Researcher: The target is ENY2, a eukaryotic transcription and mRNA export factor, and the design is an 84-residue minibinder.

Target sequence: MTSTTELKNSIQMKLEQTGEYDRLKEHLRQKLIDCGWRDRLKEHTMELIRSKGDTTMTVEQLTQEIIPRGRGTVPDEIKQELLQRIRRFAEQQS

Starting binder: PSEEEFRGMSPEEQALPLVLAGILNGGFVDREAKIALAAVLASKVGEDADRFQRELDREFQTLPPEEFDRRVQAVKERLLRKLQ

The predicted pose of the binder on its target:
């Protein structure tokens, strides 16, 4: 029986070998820009620096504050679209 | 899916959300956050933040992820030195 990790890695490898991984990344990037996610993240980053970062925070500390916000604000609609695209890809490969 | 739904799924069903999570969190969303920080830093030191962002975006598309991360980190450190 094939484990979840083995199946994930197999799908990932096929995505990479066929060029679909790069196409998904570009699609995700464009969707995030178009929906305003990137602009909102920049606004958050600016506010964080204004409120906290002027005197004591390193680049690494600022990055660690911003990453969870970036991950937590990806719209569910975009996640579902990508999931369906990955599903269709996996079905075509079988 | 909720955590409880996910744990009840077969390995085949679980693999797809994990692939998605890898794309989102394995450096793509995080790299966008790093670019956003670099753009904000550029604006604070009086540089053209939009130009910096466009340059980093082009490099994001053309460089291996590890090389891109090195380039972005170097830009951020340079800009931070100017700020201080």
């Amino acid at each position: 029986m094939t484990s979840t990790t083995e199946l994930k890695n197999s799908i990932q490898m096929k995505l990479e070998q066929t060029g679909e991984y790069d196409r998904l990344k570009e699609h995700l990037r464009q969707k995030l820009i178009d929906c305003g996610w990137r602009d909102r993240l920049k606004e958050h980053t600016m506010e964080l620096i204004r409120s906290k970062g002027d005197t004591t925070m390193t680049v690494e500390q600022l990055t660690q504050e911003i990453i969870p916000r970036g991950r937590g604000t990806v719209p569910d609609e975009i996640k579902q679209e990508l999931l369906q695209r990955i599903r269709r890809f996996a079905e075509q490969q079988s | 899916p909720s955590e409880e739904e996910f744990r009840g799924m077969s390995p085949e069903e679980q693999a797809l959300p994990l692939v998605l999570a890898g794309i989102l969190n394995g450096g793509f969303v995080d790299r966008e956050a790093k670019i956003a920080l670099a753009a904000v830093l550029a604006s604070k030191v009086g540089e053209d933040a939009d130009r910096f962002q466009r340059e980093l975006d082009r490099e994001f598309q053309t460089l291996p992820p590890e090389e891109f991360d090195r380039r972005v980190q170097a830009v951020k450190e340079r800009l931070l030195r100017k700020l201080q």

What is the site like?

Modeller: It spreads across ENY2's helices, mixing hydrophobic side chains with lysines and arginines. The binder meets it with helices 2 to 5. All structures and outcomes here are computed predictions, not measurements. Each mutant is made from and compared with the current lead, initially the starting binder, and substitutions carry forward only when the mutant ranks higher.

Researcher: Would p.Leu24Glu, in binder helix 2, bind better or worse than the current lead?

Modeller: Worse, by prediction. The leucine rests against target Leu28 and Lys79, whereas glutamate only grazes target Val74 and Lys79. The nearby positive charge apparently cannot compensate for the lost hydrophobic packing.

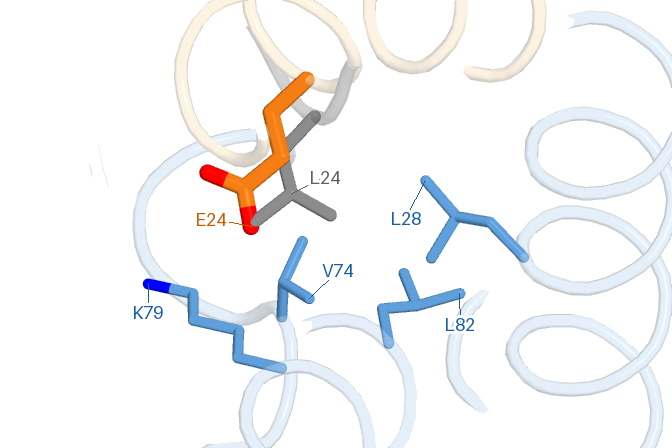
p.Leu24Glu near target Leu28, Val74 and Lys79, with the old side chain gray, the new one orange and target residues blue. These views use one predicted model apiece and draw its polar contacts as dashes; the text follows the consensus of the predictions, so the two can differ.

Researcher: Where does p.Glu32Thr, in helix 3, stand relative to the current lead?

Modeller: Level with it in predicted binding. Threonine keeps the contact with target Trp37 but gives up salt bridges to target Arg29 and Arg38. That suggests those bridges bring little net benefit, although a new one elsewhere, from binder Lys44 to target Asp54, may compensate.

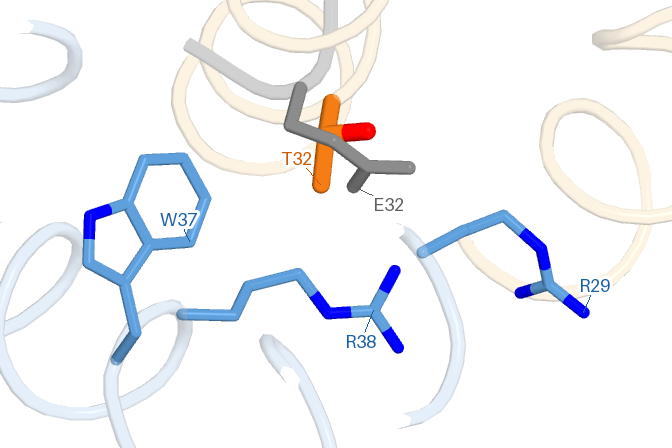
p.Glu32Thr beside target Arg29, Trp37 and Arg38.

Researcher: Is it true that p.Phe60Asn, in helix 4, would leave binding unaffected?

Modeller: No, predicted binding rises sharply, and this mutant becomes the current lead. Phenylalanine lies against target Arg29, while asparagine makes no lasting contact with ENY2. The contacts don't explain the gain; perhaps a bulky ring is awkward beside that arginine.

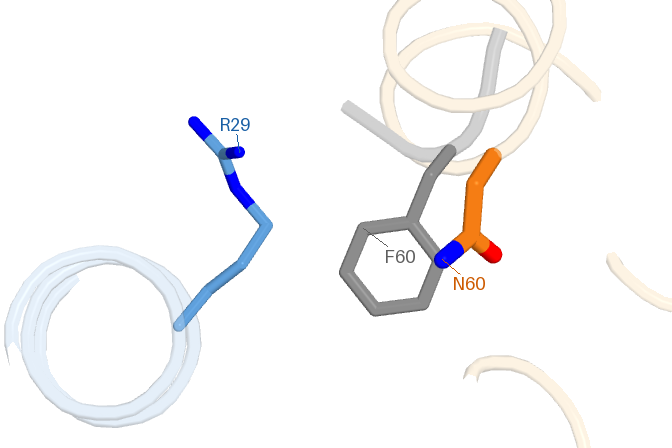
p.Phe60Asn with target Arg29.

Researcher: Any binding penalty from p.Leu37Arg, in helix 3?

Modeller: Yes, a large predicted penalty. Leucine nestles against target Leu62 and Ile66. Arginine keeps only the first of these and hydrogen-bonds to the backbone of target Asp54, with the binder positioned differently. This hydrophobic patch probably accommodates a long, charged side chain poorly.

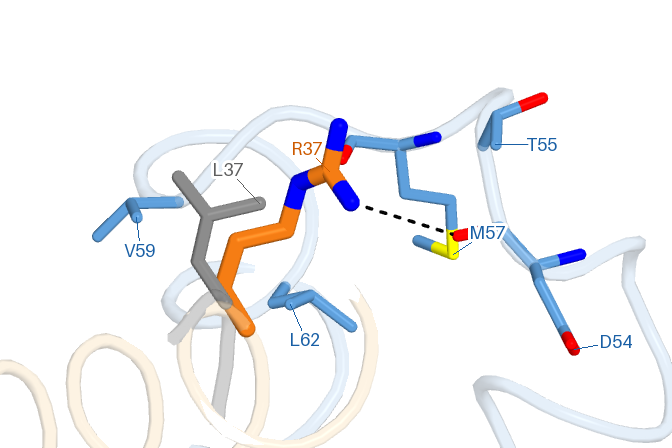
p.Leu37Arg near target Asp54, Val59 and Leu62, with the old binder laid onto the new pose.

Researcher: Does p.Glu32Met reduce the binder's affinity?

Modeller: No, it raises the predicted affinity, so the substitution stays. Glutamate here touches target Trp37 and pairs with Arg38. Methionine loses that salt bridge but lies against target Arg29, Leu32 and Trp37. A long, flexible, nonpolar side chain seems to reach surface that the shorter threonine cannot.

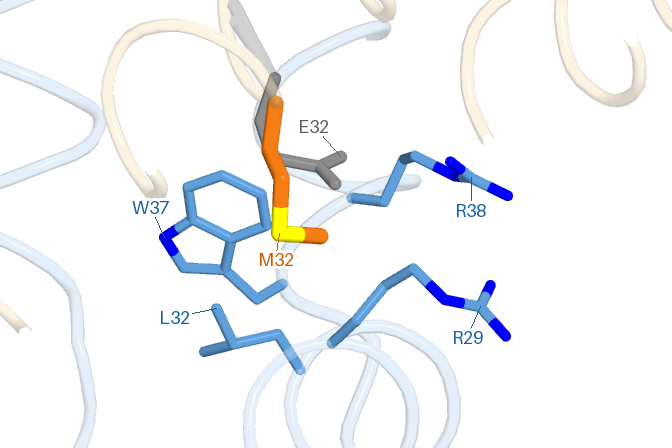
p.Glu32Met among target Arg29, Leu32, Trp37 and Arg38.

Researcher: Would p.Pro17Phe in helix 2, together with p.Asp30Tyr in helix 3, bind better or worse?

Modeller: Much worse, as modelled. Binder position 17 touches target Leu83 either way. Tyrosine at 30 lies against target Thr63 and Ile67 but lacks aspartate's salt bridge to target Arg71. Losing that pair is a plausible cause, though the two substitutions' effects can't be separated.

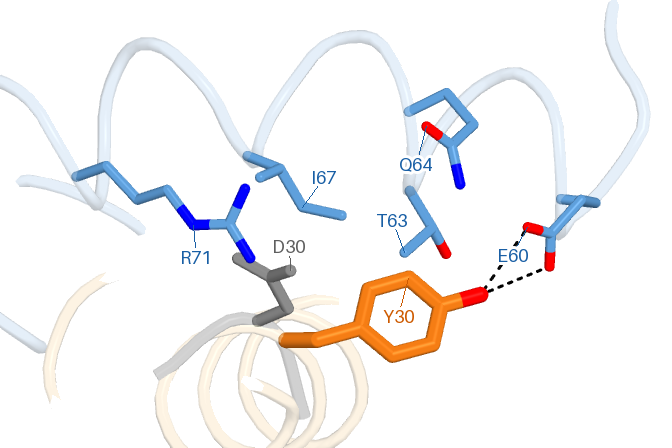
p.Asp30Tyr near target Thr63, Ile67 and Arg71.

Researcher: Where does p.Leu16Ile, in helix 2, stand?

Modeller: Level with the current lead in the predictions. Both isomers contact target Ile86 and Arg87, and isoleucine adds Leu83. With the same size and similar hydrophobicity, they appear to do the same job.

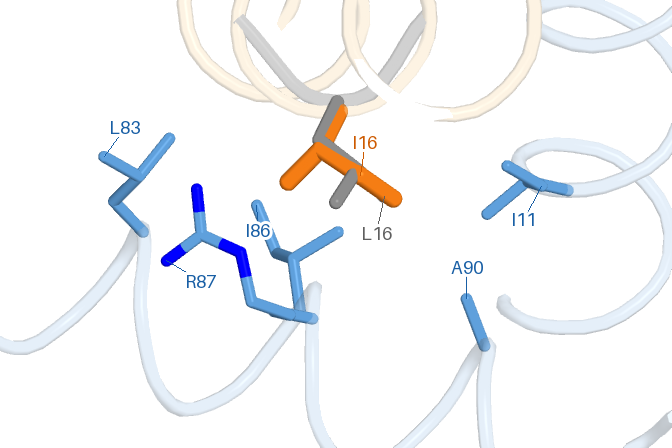
p.Leu16Ile beside target Leu83, Ile86 and Arg87.

Researcher: Would p.Leu20Gly, in the same helix, leave binding unaffected?

Modeller: Yes, predicted binding is essentially unchanged. Leucine contacts target Lys79, Leu82, Leu83 and Ile86, while glycine only brushes Leu82 and Ile86. Binder Ile23 and Leu24 now reach target Leu82, which may offset the missing side chain.

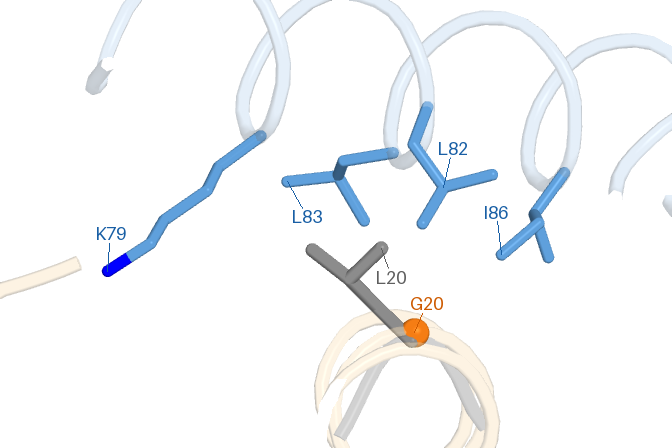
p.Leu20Gly facing target Lys79, Leu82, Leu83 and Ile86.

Researcher: Any penalty from p.Ala33Phe with p.Ala39Glu, both in helix 3?

Modeller: Yes, a heavy one is predicted. Binder Ala33 lightly touches target Trp37, Leu41, Ile66 and Ile67; phenylalanine presses against these as well as Gly70 and Arg71. Glutamate at 39 turns a faint contact with target Lys42 into a salt bridge. Meanwhile, binder Val29 loses target Trp37. The ring may crowd a tight space, but neither substitution can be blamed alone.

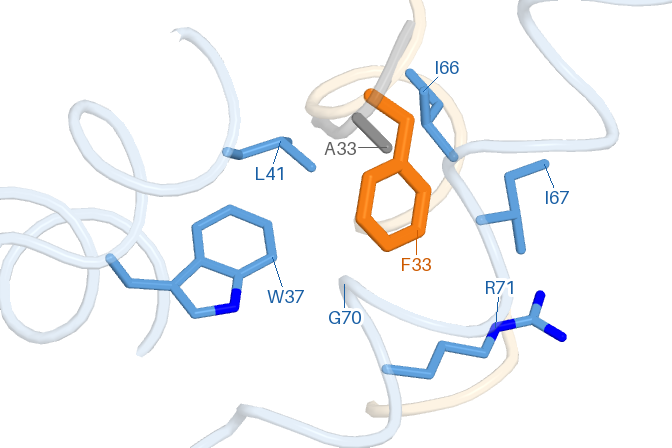
p.Ala33Phe among target Trp37, Leu41, Ile66 and Ile67.

Researcher: Does p.Ile23Trp, in helix 2, reduce affinity?

Modeller: No, computed affinity stays about the same. Tryptophan keeps isoleucine's contacts with target Tyr21 and Leu24, reaches target Ile86 and hydrogen-bonds to target Gln12. There seems to be room for a large ring, but no reward for it.

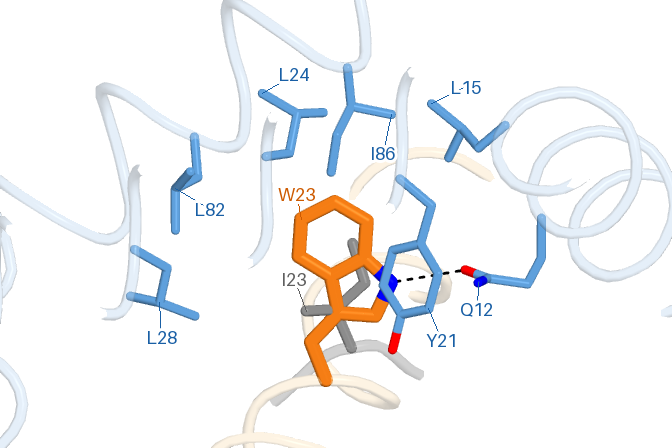
p.Ile23Trp with target Gln12, Tyr21, Leu24 and Ile86.

Researcher: Would p.Asn25Asp in helix 2, plus p.Gln61Arg in helix 4, bind better or worse?

Modeller: Neither; the prediction is about the same. Binder position 25 only skims target Arg71, even as aspartate. Arginine at 61 loses glutamine's hydrogen bond to target Glu26 and brings positive charge near target Arg29, without an evident net cost to the mutant.

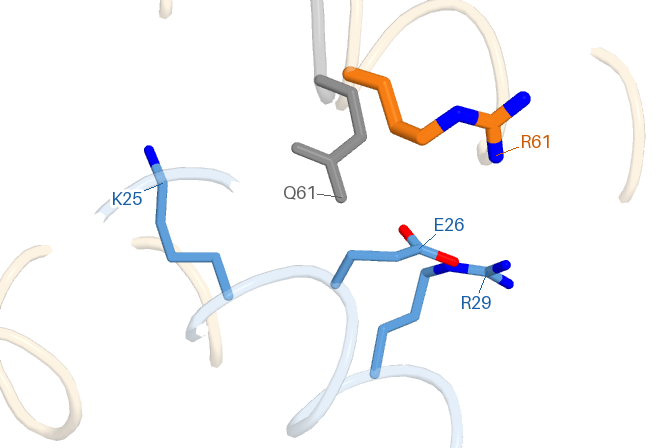
p.Gln61Arg near target Lys25, Glu26 and Arg29.

Researcher: Where does p.Ala33Glu stand against the current lead?

Modeller: Far behind in predicted binding. Alanine's light hydrophobic contacts vanish, and glutamate finds no stable partner. The binder shifts, with its Leu20, Leu24 and Phe28 losing contacts too. Taken with the phenylalanine mutant, this suggests the position needs a small side chain, and burying a charge probably adds to the cost.

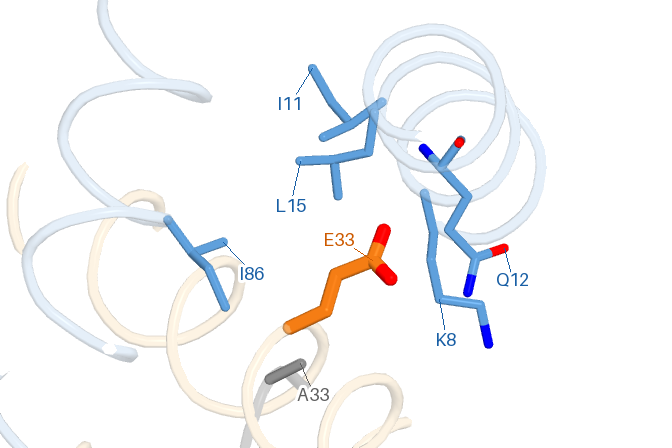
p.Ala33Glu with target Lys8, Ile11, Gln12 and Leu15, the old binder overlaid on the new pose.

Researcher: Is it true that p.Leu16Ile combined with p.Lys76Leu, the latter in helix 5, would leave binding unaffected?

Modeller: No, binding is expected to rise, and both substitutions enter the current lead. Binder Ile16 again adds target Leu83. Leucine at 76 drops lysine's hydrogen bond to target Thr63 but stays against Val59, while binder Leu80 gains target Met57 and Leu62. Since p.Leu16Ile alone is neutral, p.Lys76Leu likely drives the gain, perhaps by settling helix 5 onto this hydrophobic surface.

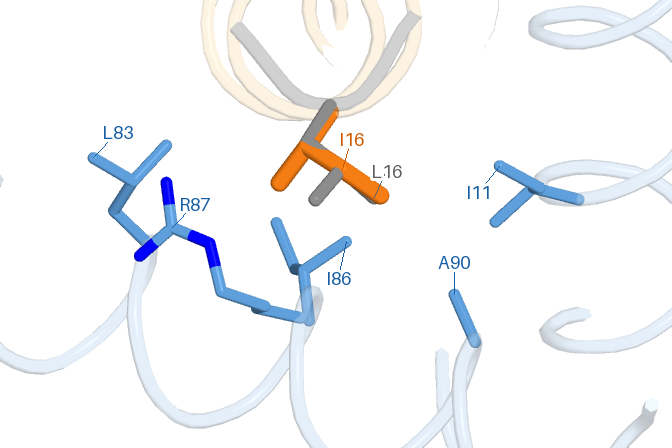
p.Leu16Ile with target Ile11, Leu83, Ile86 and Arg87.

Researcher: Any binding penalty from p.Gln53Asp, in helix 4?

Modeller: None predicted, and no bonus either. Glutamine leans on target Arg38 and hydrogen-bonds to target Lys42; aspartate forms a salt bridge with that lysine instead. It looks like an even trade.

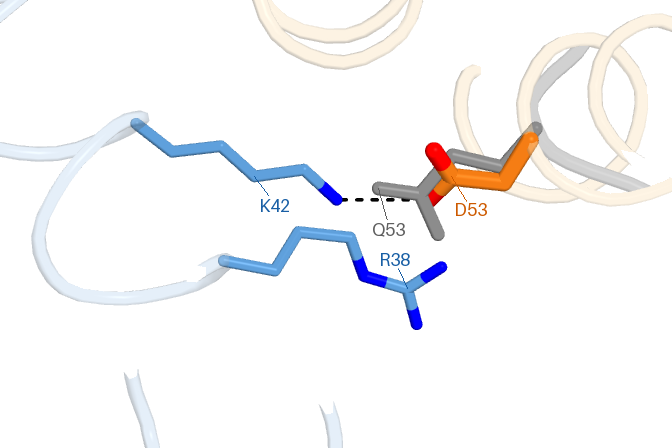
p.Gln53Asp beside target Arg38 and Lys42.

Researcher: Do p.Glu12Asp and p.Leu18Ala together, in helix 2, reduce affinity?

Modeller: No, modelled affinity holds. The shorter aspartate retains only a faint contact with target Leu7, and alanine still meets target Lys8, as leucine does. Binder Pro11 also loses target Thr4, so this end of the interface seems forgiving.

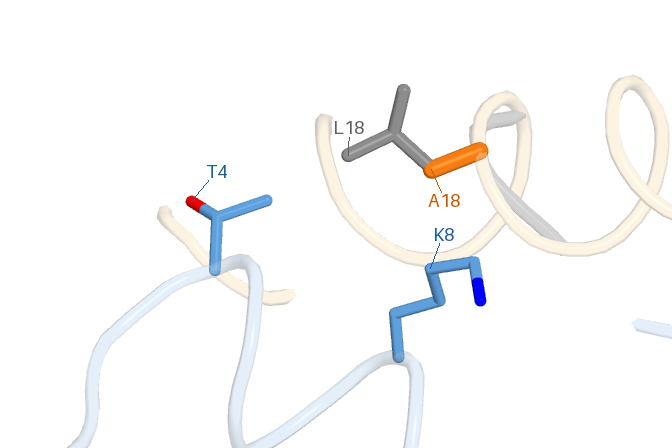
p.Leu18Ala near target Thr4 and Lys8.

Researcher: Would p.Val19Ile, also in helix 2, bind better or worse?

Modeller: About the same, by prediction. Isoleucine keeps valine's contacts with target Lys8, Ile11 and Ile86 and extends to Leu15. Valine apparently supplies enough hydrophobic bulk already.

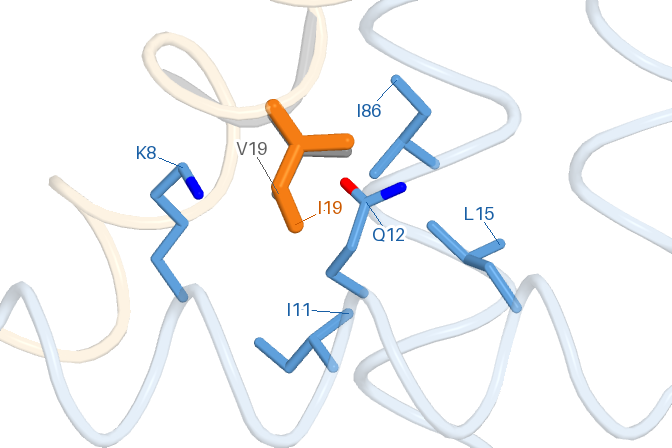
p.Val19Ile among target Lys8, Ile11, Leu15 and Ile86.

Researcher: Where does the helix 2 mutant with p.Pro11His and p.Leu18Glu stand?

Modeller: Level with the current lead, as computed. Histidine exchanges proline's contact with target Thr4 for a hydrogen bond to the backbone of target Thr2. Glutamate lies along target Lys8 as leucine does, without forming a salt bridge.

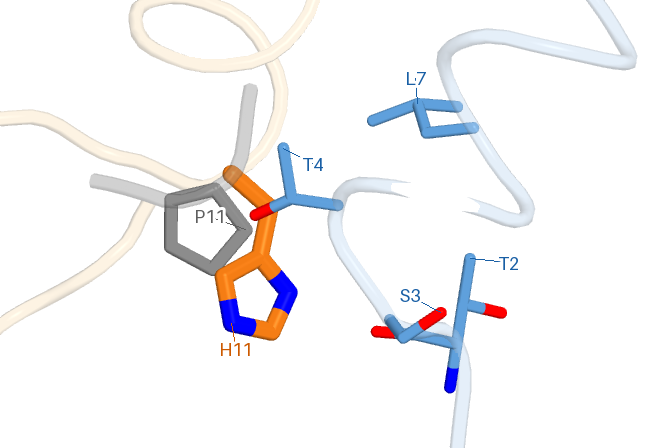
p.Pro11His beside target Thr2, Ser3, Thr4 and Leu7.

Researcher: Would p.Gln61Arg on its own leave binding unaffected?

Modeller: Yes, essentially, in the predictions. Again the hydrogen bond to target Glu26 goes, and the new arginine approaches target Arg29. Water may screen the repulsion between these flexible side chains.

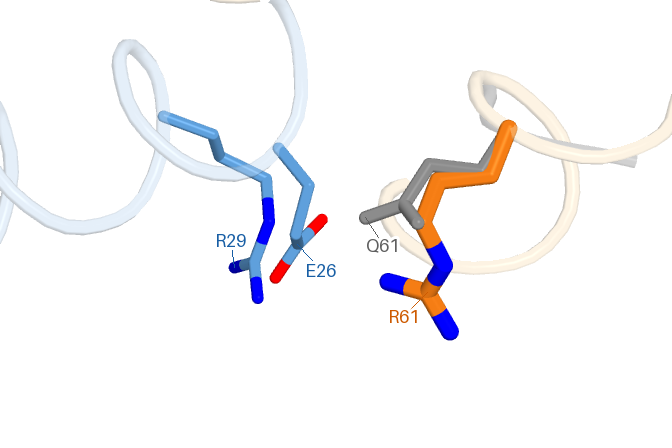
p.Gln61Arg with target Glu26 and Arg29.

Researcher: Any penalty from p.Leu76Ile, in helix 5?

Modeller: Neither a penalty nor a bonus is predicted. Both isomers rest on target Val59, which binder Gln73 now touches too. Hydrophobic character seems to matter more here than where the side chain branches.

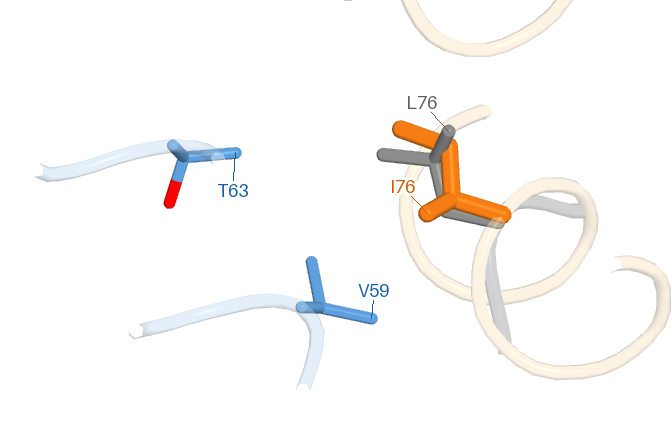
p.Leu76Ile near target Val59 and Thr63.

Researcher: Which design ranks highest overall?

Modeller: The one carrying p.Leu16Ile, p.Glu32Met, p.Phe60Asn and p.Lys76Leu. Its predicted binding is far better than the starting binder's, and its interface is modelled with confidence.

Its sequence: PSEEEFRGMSPEEQAIPLVLAGILNGGFVDRMAKIALAAVLASKVGEDADRFQRELDRENQTLPPEEFDRRVQAVLERLLRKLQ

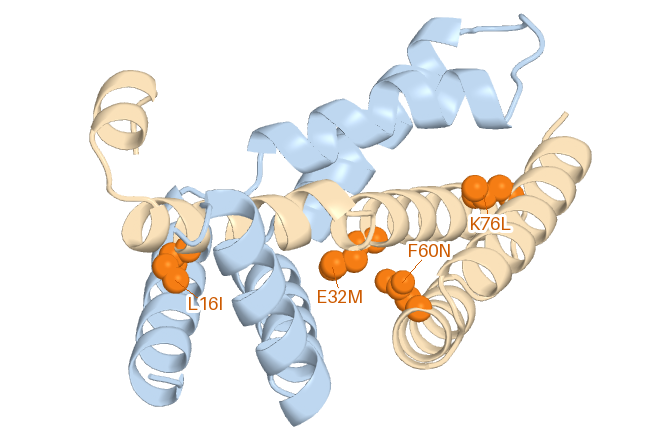
The final complex, with ENY2 pale blue, the binder pale orange and side chains that differ from the start as orange spheres.

Researcher: What does ENY2 want from a binder?

Modeller: The predictions favor a closely fitted hydrophobic core. On the binder, that means leucine at 24 against target Leu28, a small alanine at 33 by target Ile67, and leucine at 37 against target Leu62 and Ile66. They also favor a long nonpolar methionine at 32 beside target Leu32 and Trp37, leucine or isoleucine at 76 on target Val59, and asparagine over phenylalanine at 60. Binder Asp30, paired with target Arg71, looks worth keeping, although that evidence comes from a double mutant.

Binder positions 11, 12, 16, 18, 19, 20, 23, 25, 53 and 61 tolerate the substitutions tried, and extra contacts there bring no predicted gain by themselves. The predictions argue against putting charge at binder positions 24, 33 or 37 and, less certainly, against a bulky ring at 33.